# Reshaping a nanobody against TusB

We begin with a nanobody of 123 residues, set against the helices and an exposed strand of an archaeal sulfurtransferase complex subunit, TusB. Every structure and binding effect we discuss is computed, with no experimental measurement behind it.

Here is the target: MKTILFLNKLDPQAISLAEALREKGEEVDAVLIQDAVYLALRGGRYSADVERAVENGVRFYLLENDVEKRGIRHKLTADPELVDYDALVELLLREDRRVLNL

And here is the starting nanobody: QVQLVETGGGLVQAGGSLRLSCAASGSNFRILVVGWFRQAPGKEREFVATILVVIGKTYYADSVKGRFTISRDNGKNMVYLQMHSLKPEDTAIYYCAALIQDLTLSPEAYLYWGQGTQVTVSS

Predicted complex (target, then binder):
């Protein structure tokens, strides 16, 4: 199973879900927009959880516009992939995966 | 069951205009993303325009910027693609696609495609 977790708010329980799905053998992409990008803030409250999720194979995608608007581009942990709107549309509208809107 | 139906295609002269419609039928759903795609004979399907509803943003392929406008009726489940200054290169089957969350099955969202509508632009 290929699963996208689509998240637009600062909700650390999404990280726990991502890891649980990985343990079941799913491919997991976490797509973060708006305030959810703060989950990946280096030294932030949840940075250790994000780092652990990446070690467990979760891939993180952050909307570049939201990262830039918040001034945190150089403050992200775990080297997430930054995506523009075009790449975001491609991720969300792929036929070979399900989307969980969290 | 959600269904997407495109209408408004047809034959038009170069420089002309068309308005495509995409109607989403069904109940108890939320649209997260709506996009228009097109596929010309012998080519791969390509992105045209999208509304990222969660963000409130529209985005267009470079080839259609300034000529096409995507819009949505917030009170209805209707999405429109207004096309102006049409060129023969715009000839294609146009598909609407939507990422839709069934509110009875939250949090899962599914991708739905319409069957397409033909747009033919003659020189």
């Amino acid at each position: 199973m290929k699963t996208i977790l689509f998240l637009n708010k600062l909700d650390p329980q999404a990280i726990s879900l991502a890891e649980a799905l990985r343990e079941k053998g799913e491919e997991v992409d976490a797509v973060l927009i708006q305030d959810a990008v703060y989950l990946a803030l280096r030294g932030g409250r949840y940075s250790a959880d994000v780092e652990r999720a990446v070690e467990n194979g979760v891939r993180f995608y952050l909307l570049e516009n939201d990262v830039e608007k918040r001034g945190i581009r150089h403050k992200l942990t775990a080297d997430p992939e930054l995506v523009d709107y075009d790449a975001l549309v491609e991720l969300l509208l792929r036929e070979d995966r399900r989307v969980l809107n969290l | 069951q959600v269904q997407l139906v495109e209408t408004g295609g047809g034959l038009v002269q170069a420089g002309g205009s068309l308005r495509l419609s995409c109607a989403a039928s069904g109940s108890n759903f939320r649209i997260l993303v709506v996009g228009w795609f097109r596929q010309a004979p012998g080519k791969e399907r390509e992105f045209v325009a999208t509304i990222l509803v969660v963000i409130g943003k529209t985005y267009y392929a470079d080839s259609v910027k300034g000529r096409f406008t995507i819009s949505r009726d917030n009170g209805k489940n209707m999405v429109y693609l207004q096309m102006h200054s049409l060129k023969p290169e715009d000839t294609a089957i146009y598909y609407c696609a939507a990422l839709i969350q069934d509110l009875t099955l939250s949090p899962e969202a599914y991708l739905y495609w319409g069957q397409g509508t033909q747009v033919t632009v003659s020189s």

Numbering runs sequentially along each chain, without an antibody scheme, and substitutions are always in the binder.

The binder's CDR2 loop covers the helix bearing target Tyr85 and Val89. Farther along, target Leu93 meets binder Val33, Phe37 and Leu111. CDR3 follows the target strand, with backbone hydrogen bonds from binder Pro107 to target Asn101 and from binder Ala109 to target Val99. In the framework, binder Arg45 forms a salt bridge with target Glu95.

We compare each mutant with the baseline, meaning the best design so far.

## 1. Lys57→Val and Tyr110→Thr

Binder Lys57, in CDR2, rests against target Tyr85, while Tyr110, in CDR3, has no lasting target contact. This mutant is predicted to bind better, and it becomes the baseline.

Val57 keeps the Tyr85 contact, and Thr110 stays free. Binder Leu52 gains target Leu88, while binder Glu108 trades its salt bridge with target Arg98 for packing. A compact nonpolar group may suit the tyrosine ring, but we cannot separate the two substitutions.

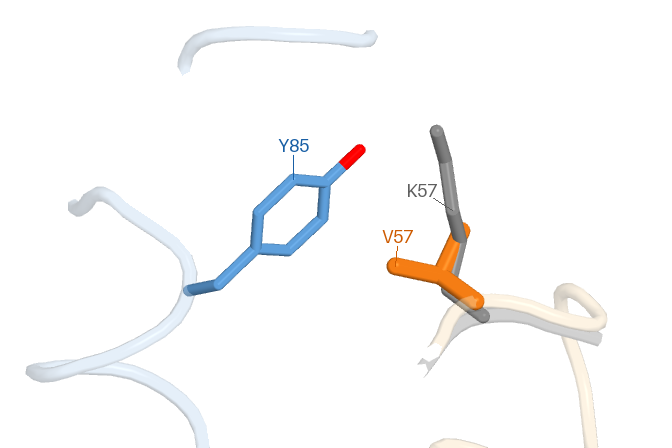
Lys57→Val beside target Tyr85, with the old side chain gray, the new one orange and target residues blue. Each close-up shows one of several predicted models, with close polar atoms joined by dashes; the text follows the consensus of the predictions, so the two can differ.

## 2. Tyr59→Lys and Ala109→Trp

In CDR2, Tyr59 lies on target Tyr85 and Asp86. In CDR3, Ala109 packs against target Val99 and bonds to its backbone. Together, the substitutions are expected to hurt badly, so the baseline stays.

No reliable bound arrangement emerges. Tryptophan may crowd the paired backbones, or the loss of the Tyr59 ring may matter.

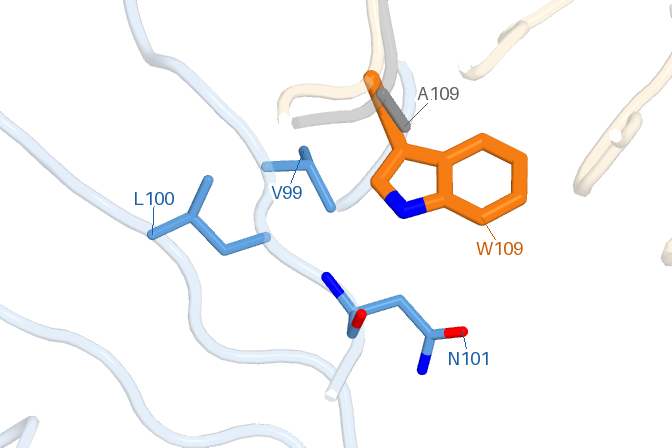
Ala109→Trp with target Val99, Leu100 and Asn101.

## 3. Arg30→Lys

Arg30, in CDR1, only grazes target Asn101. The mutant is predicted to bind about as well as the baseline, which we keep.

Lysine brushes the same residue. Swapping one long, positive side chain for another probably matters little at the rim.

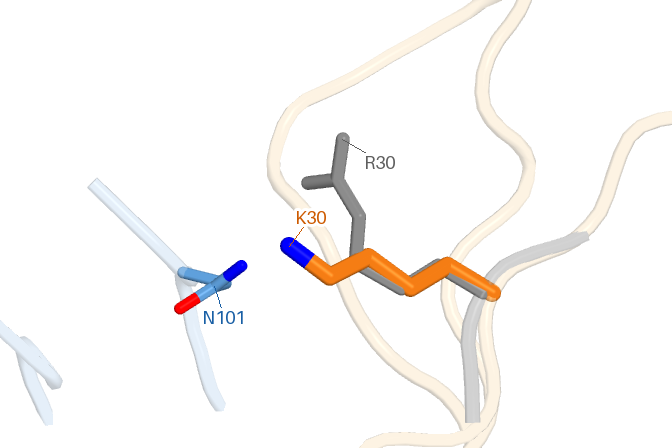
Arg30→Lys near target Asn101.

## 4. Val57→Leu and Ala109→Met

Here we enlarge the binder residues that touch target Tyr85 and Val99, respectively. The result is predicted to bind far worse, and we drop it.

Leu57 adds a hydrogen bond to Tyr85 through its backbone, and Met109 reaches target Asn101. But binder Leu32 leaves Asn101, and binder Leu52 loses target Leu88 and Val89. The extra bulk may shift the whole nanobody, though either substitution could be responsible.

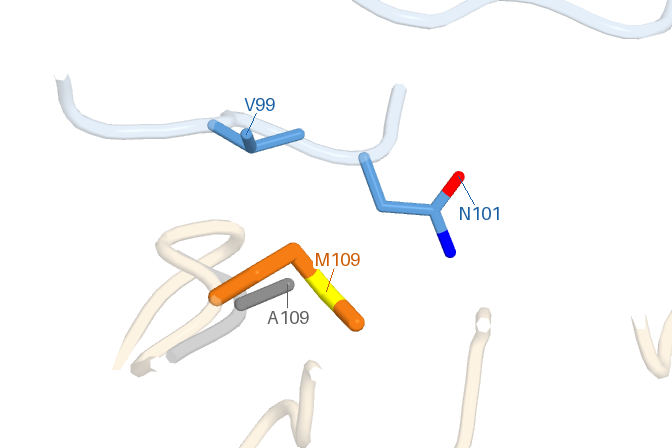
Ala109→Met with target Val99 and Asn101.

## 5. Arg30→Thr and Val33→Leu

Both sit in CDR1, where Arg30 skims target Asn101 and Val33 presses on target Leu93. We expect this pair to hurt, and the baseline stands.

Thr30 has no stable contact, while Leu33 spreads across target Val89, Leu92 and Leu93. Those added contacts don't explain the decline; perhaps leucine is a tight fit.

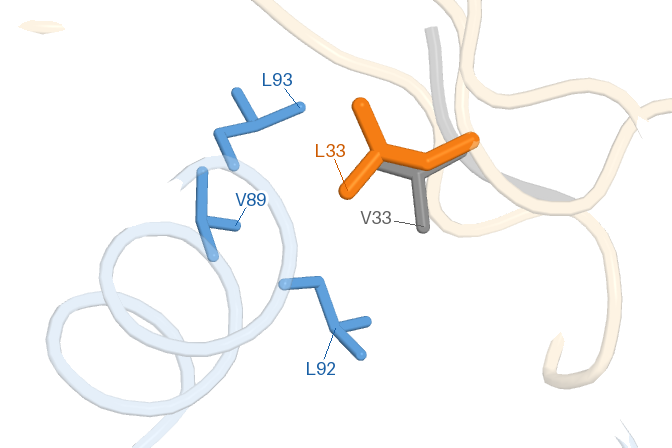
Val33→Leu among target Val89, Leu92 and Leu93.

## 6. Leu111→Met

Leu111, in CDR3, nestles against target Leu93 and Glu95. With methionine, the nanobody is predicted to bind much worse, so leucine stays.

Met111 holds Leu93 but loses Glu95. Both side chains are hydrophobic, which suggests that leucine's forked shape matters.

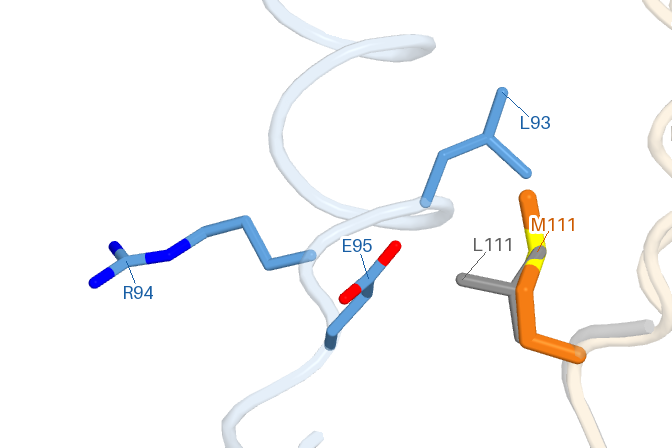
Leu111→Met beside target Leu93, Arg94 and Glu95.

## 7. Leu111→Phe

Now an aromatic ring replaces the same leucine against target Leu93 and Glu95. This is expected to hurt severely, and we set it aside.

The complex has no dependable predicted structure. A broad, rigid ring plausibly fails to fit the space leucine fills.

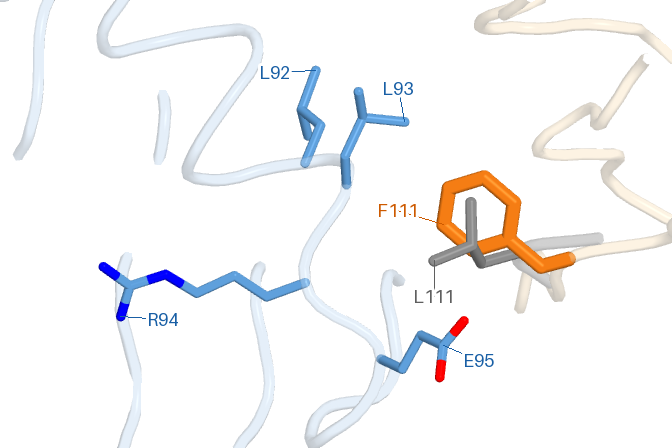
Leu111→Phe with target Leu92, Leu93, Arg94 and Glu95.

## 8. Val33→Leu and Leu99→Pro

Binder Val33 touches target Leu93, and binder Leu99, in CDR3, bridges target Leu92 and Val99. The mutant is predicted to bind far worse and goes no further.

We get no trustworthy placement. Proline has less reach and lacks a backbone NH, so it could disturb the base of CDR3, though Leu33 may contribute.

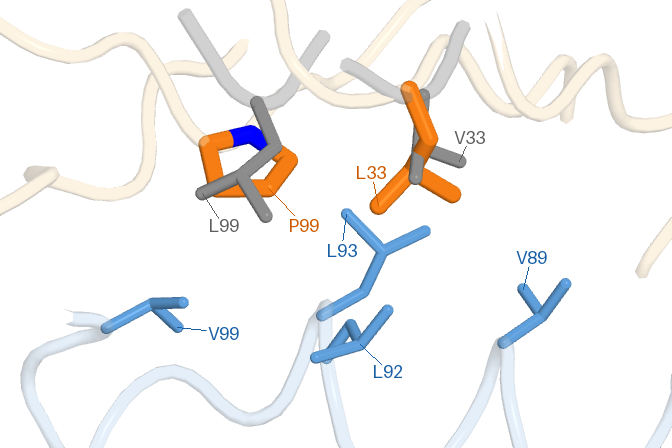
Val33→Leu and Leu99→Pro with target Val89, Leu92, Leu93 and Val99.

## 9. Leu99→Trp

This time binder Leu99 alone changes, between target Leu92 and Val99. Tryptophan is expected to hurt greatly, leaving the baseline in place.

The binding position is again uncertain. The double ring is probably too large for this junction of helix and strand.

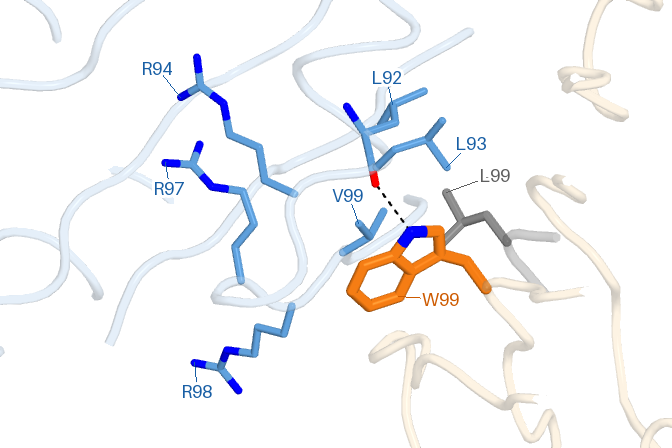
Leu99→Trp near target Leu92, Leu93, Arg98 and Val99.

## 10. Leu52→Phe and Ile55→Tyr

In CDR2, Leu52 covers target Tyr85, Leu88 and Val89, while Ile55 meets target Gln34 and Tyr85. The doubly aromatic mutant is predicted to bind worse, and we pass it over.

Phe52 keeps the same partners. Tyr55 adds target Ile33 and Leu63, and hydrogen-bonds to target Asp66 and the Gln34 backbone. The contacts don't explain the outcome, although burying polar groups can cost as much as their new bonds repay.

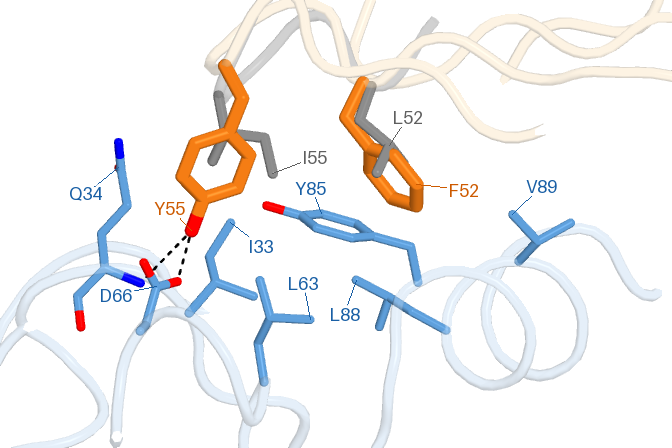
Ile55→Tyr and Leu52→Phe with target Gln34, Asp66, Tyr85, Leu88 and Val89.

## 11. Leu99→Ile

Here the binder leucine touching target Leu92 and Val99 becomes its isomer. The prediction is for much worse binding, so we retain leucine.

No convincing complex forms in the model. Isoleucine has the same size but branches nearer the backbone, so shape is the likely problem.

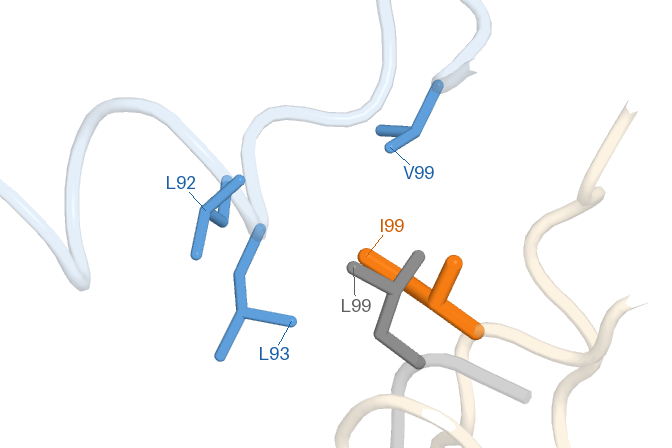
Leu99→Ile with target Leu92, Leu93 and Val99.

## 12. Thr58→Leu and Ser106→Gly

Neither Thr58, in CDR2, nor Ser106, in CDR3, touches the target consistently. The pair is expected to help, and we carry both into a new baseline.

The replacements stay off the target too. Binder Pro107 picks up target Leu100, while binder Gln101 loses packing on target Asn101 but keeps its hydrogen bond. The effect is presumably indirect: glycine might let CDR3 settle, though neither substitution is tested alone.

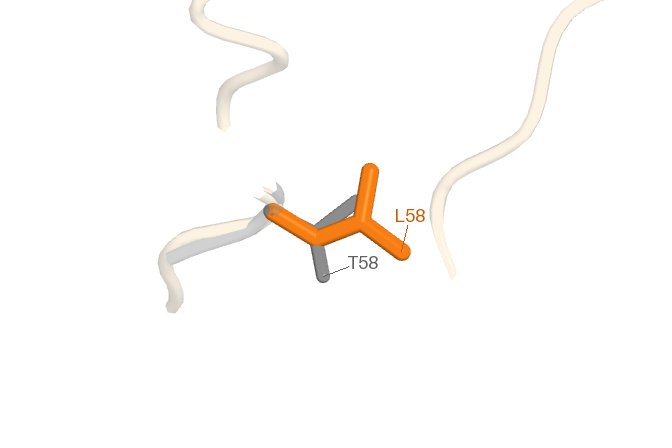
Thr58→Leu, with no target residue near enough to draw.

## 13. Val33→Ile and Gln101→Thr

Binder Val33 leans on target Leu93, and binder Gln101, in CDR3, hydrogen-bonds to target Asn101. This combination is predicted to bind worse and is discarded.

Ile33 adds target Leu92, but Thr101 scarcely reaches Asn101, and binder Pro107 loses target Leu100. Threonine seems too short for the hydrogen bond, and crowding at position 33 may also count.

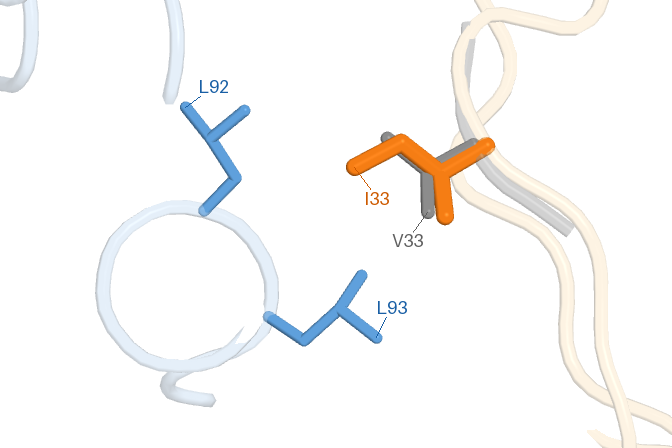
Val33→Ile beside target Leu92 and Leu93.

## 14. Leu52→Phe and Leu111→Asp

Leu52 sits on target Tyr85, Leu88 and Val89, and Leu111 on target Leu93 and Glu95. Replacing both is expected to hurt a great deal, so the baseline holds.

Phe52 preserves its contacts. Asp111 gives up the packing and puts a negative charge near target Glu95. Repulsion probably compounds the lost leucine fit, though phenylalanine may share the blame.

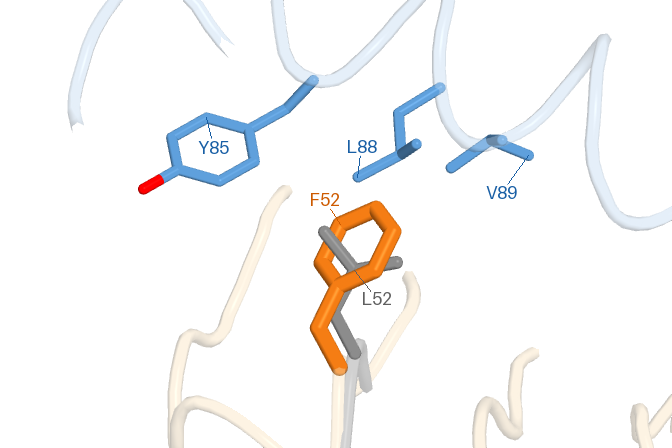
Leu52→Phe against target Tyr85, Leu88 and Val89.

## 15. Leu99→Gln

A polar amide takes binder Leu99's place against target Leu92 and Val99. This mutant is predicted to bind worse, and we leave it behind.

Gln99 keeps target Val99 and hydrogen-bonds to the target Leu92 backbone, while binder Val54 loses target Asn8 and Ile33. Flexible glutamine apparently fits, but its bond may not repay the lost hydrophobic packing.

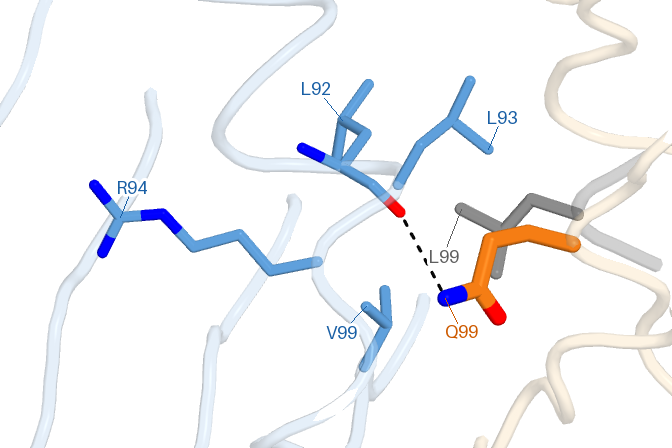
Leu99→Gln with target Leu92, Leu93, Arg94 and Val99.

## 16. Leu32→His and Leu111→Ile

Leu32, in CDR1, lies against target Asn101, and Leu111 against target Leu93 and Glu95. We expect these substitutions to hurt heavily, and keep neither.

The nanobody cannot be placed with confidence. That fits a need for leucine's shape at 111, but histidine's role is unresolved.

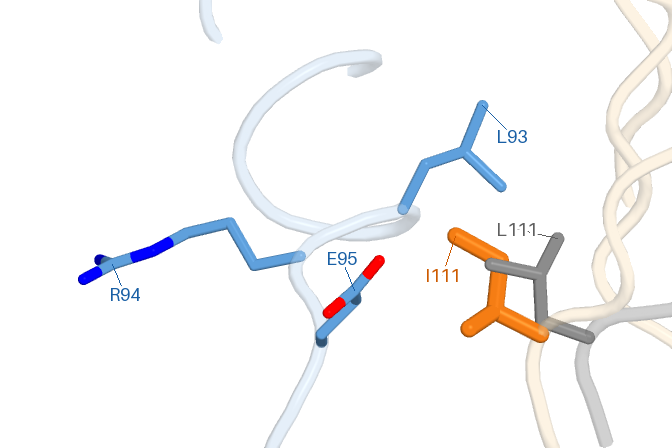
Leu111→Ile near target Leu93, Arg94 and Glu95.

## 17. Ile55→Tyr and Leu99→Met

Binder Ile55 contacts target Gln34 and Tyr85, while binder Leu99 spans target Leu92 and Val99. Together they give a mutant predicted to bind worse, so the baseline remains.

Tyr55 again reaches target Ile33 and Leu63 and bonds to target Asp66. Met99 exchanges target Leu92 for Leu93, and binder Val54 loses target Phe6, Asn8 and Ile33. Either substitution may unsettle the neighboring packing.

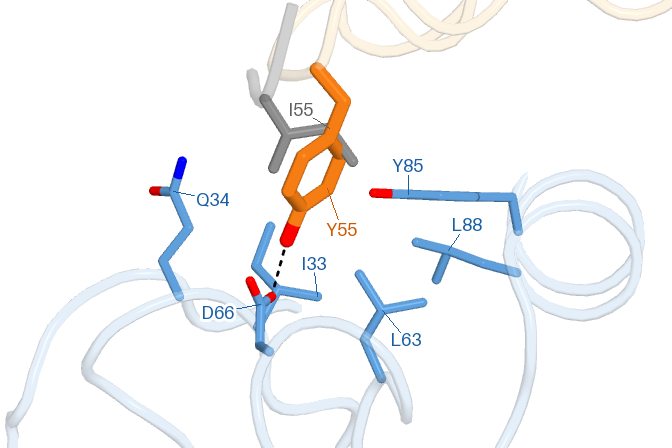
Ile55→Tyr among target Ile33, Gln34, Leu63, Asp66 and Tyr85.

## 18. Ile55→Leu

Ile55, against target Gln34 and Tyr85, now changes only its branching. Leucine is expected to help, and this mutant becomes the baseline.

Leu55 keeps both partners and adds target Ile33 and Leu63, although binder Val54 loses target Phe6. Leucine likely reaches this hydrophobic patch without tyrosine's bulk or polar tip.

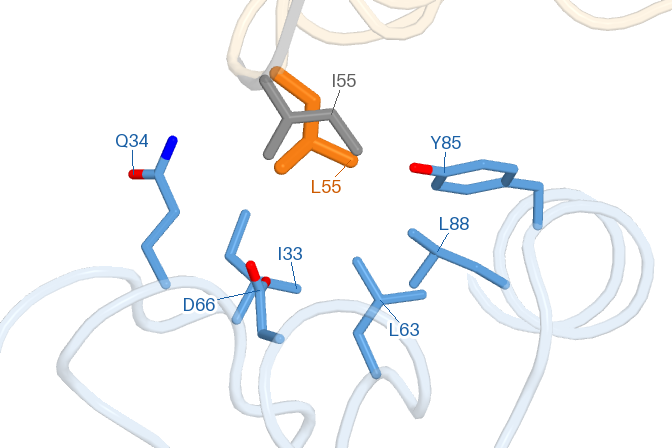
Ile55→Leu among target Ile33, Gln34, Leu63 and Tyr85.

## What TusB asks of a binder

The best design carries Ile55→Leu, Lys57→Val, Thr58→Leu, Ser106→Gly and Tyr110→Thr, and is predicted to bind far better than our starting point.

Here is its sequence: QVQLVETGGGLVQAGGSLRLSCAASGSNFRILVVGWFRQAPGKEREFVATILVVLGVLYYADSVKGRFTISRDNGKNMVYLQMHSLKPEDTAIYYCAALIQDLTLGPEATLYWGQGTQVTVSS

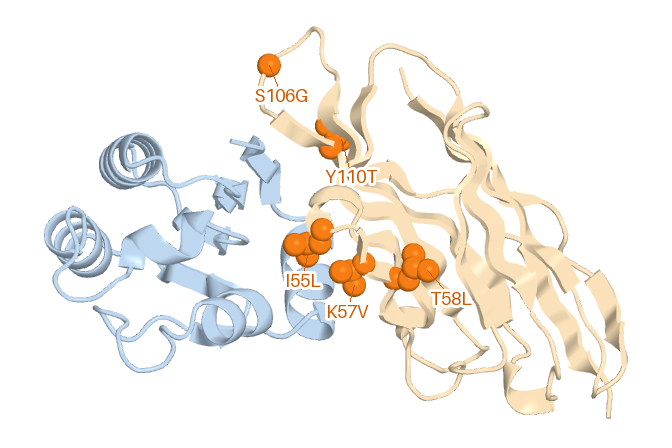
The final complex, with the target pale blue, the binder pale orange and side chains that differ from the start as orange spheres.

The predictions favor closely fitted aliphatic side chains. Keep binder Leu99 against target Leu92 and Val99, and binder Leu111 against target Leu93 and Glu95. Every mutant replacing either is predicted to bind worse, even with methionine or isoleucine.

Around target Tyr85, the models favor binder Leu52, Val57 and Tyr59, with Leu55 reaching target Ile33 and Leu63. Of the retained substitutions, only Leu55 shows its benefit alone.

The favored design also keeps CDR3's backbone bonds to the target strand, binder Gln101's bond to target Asn101, and binder Arg45 and Trp113 on target Glu95.

On evidence from paired substitutions, the predictions discourage enlarging binder Val33 or Ala109, aromatic rings at 52 and 55, and negative charge beside target Glu95. Above all, they favor fit: extra contacts alone do not make a better design.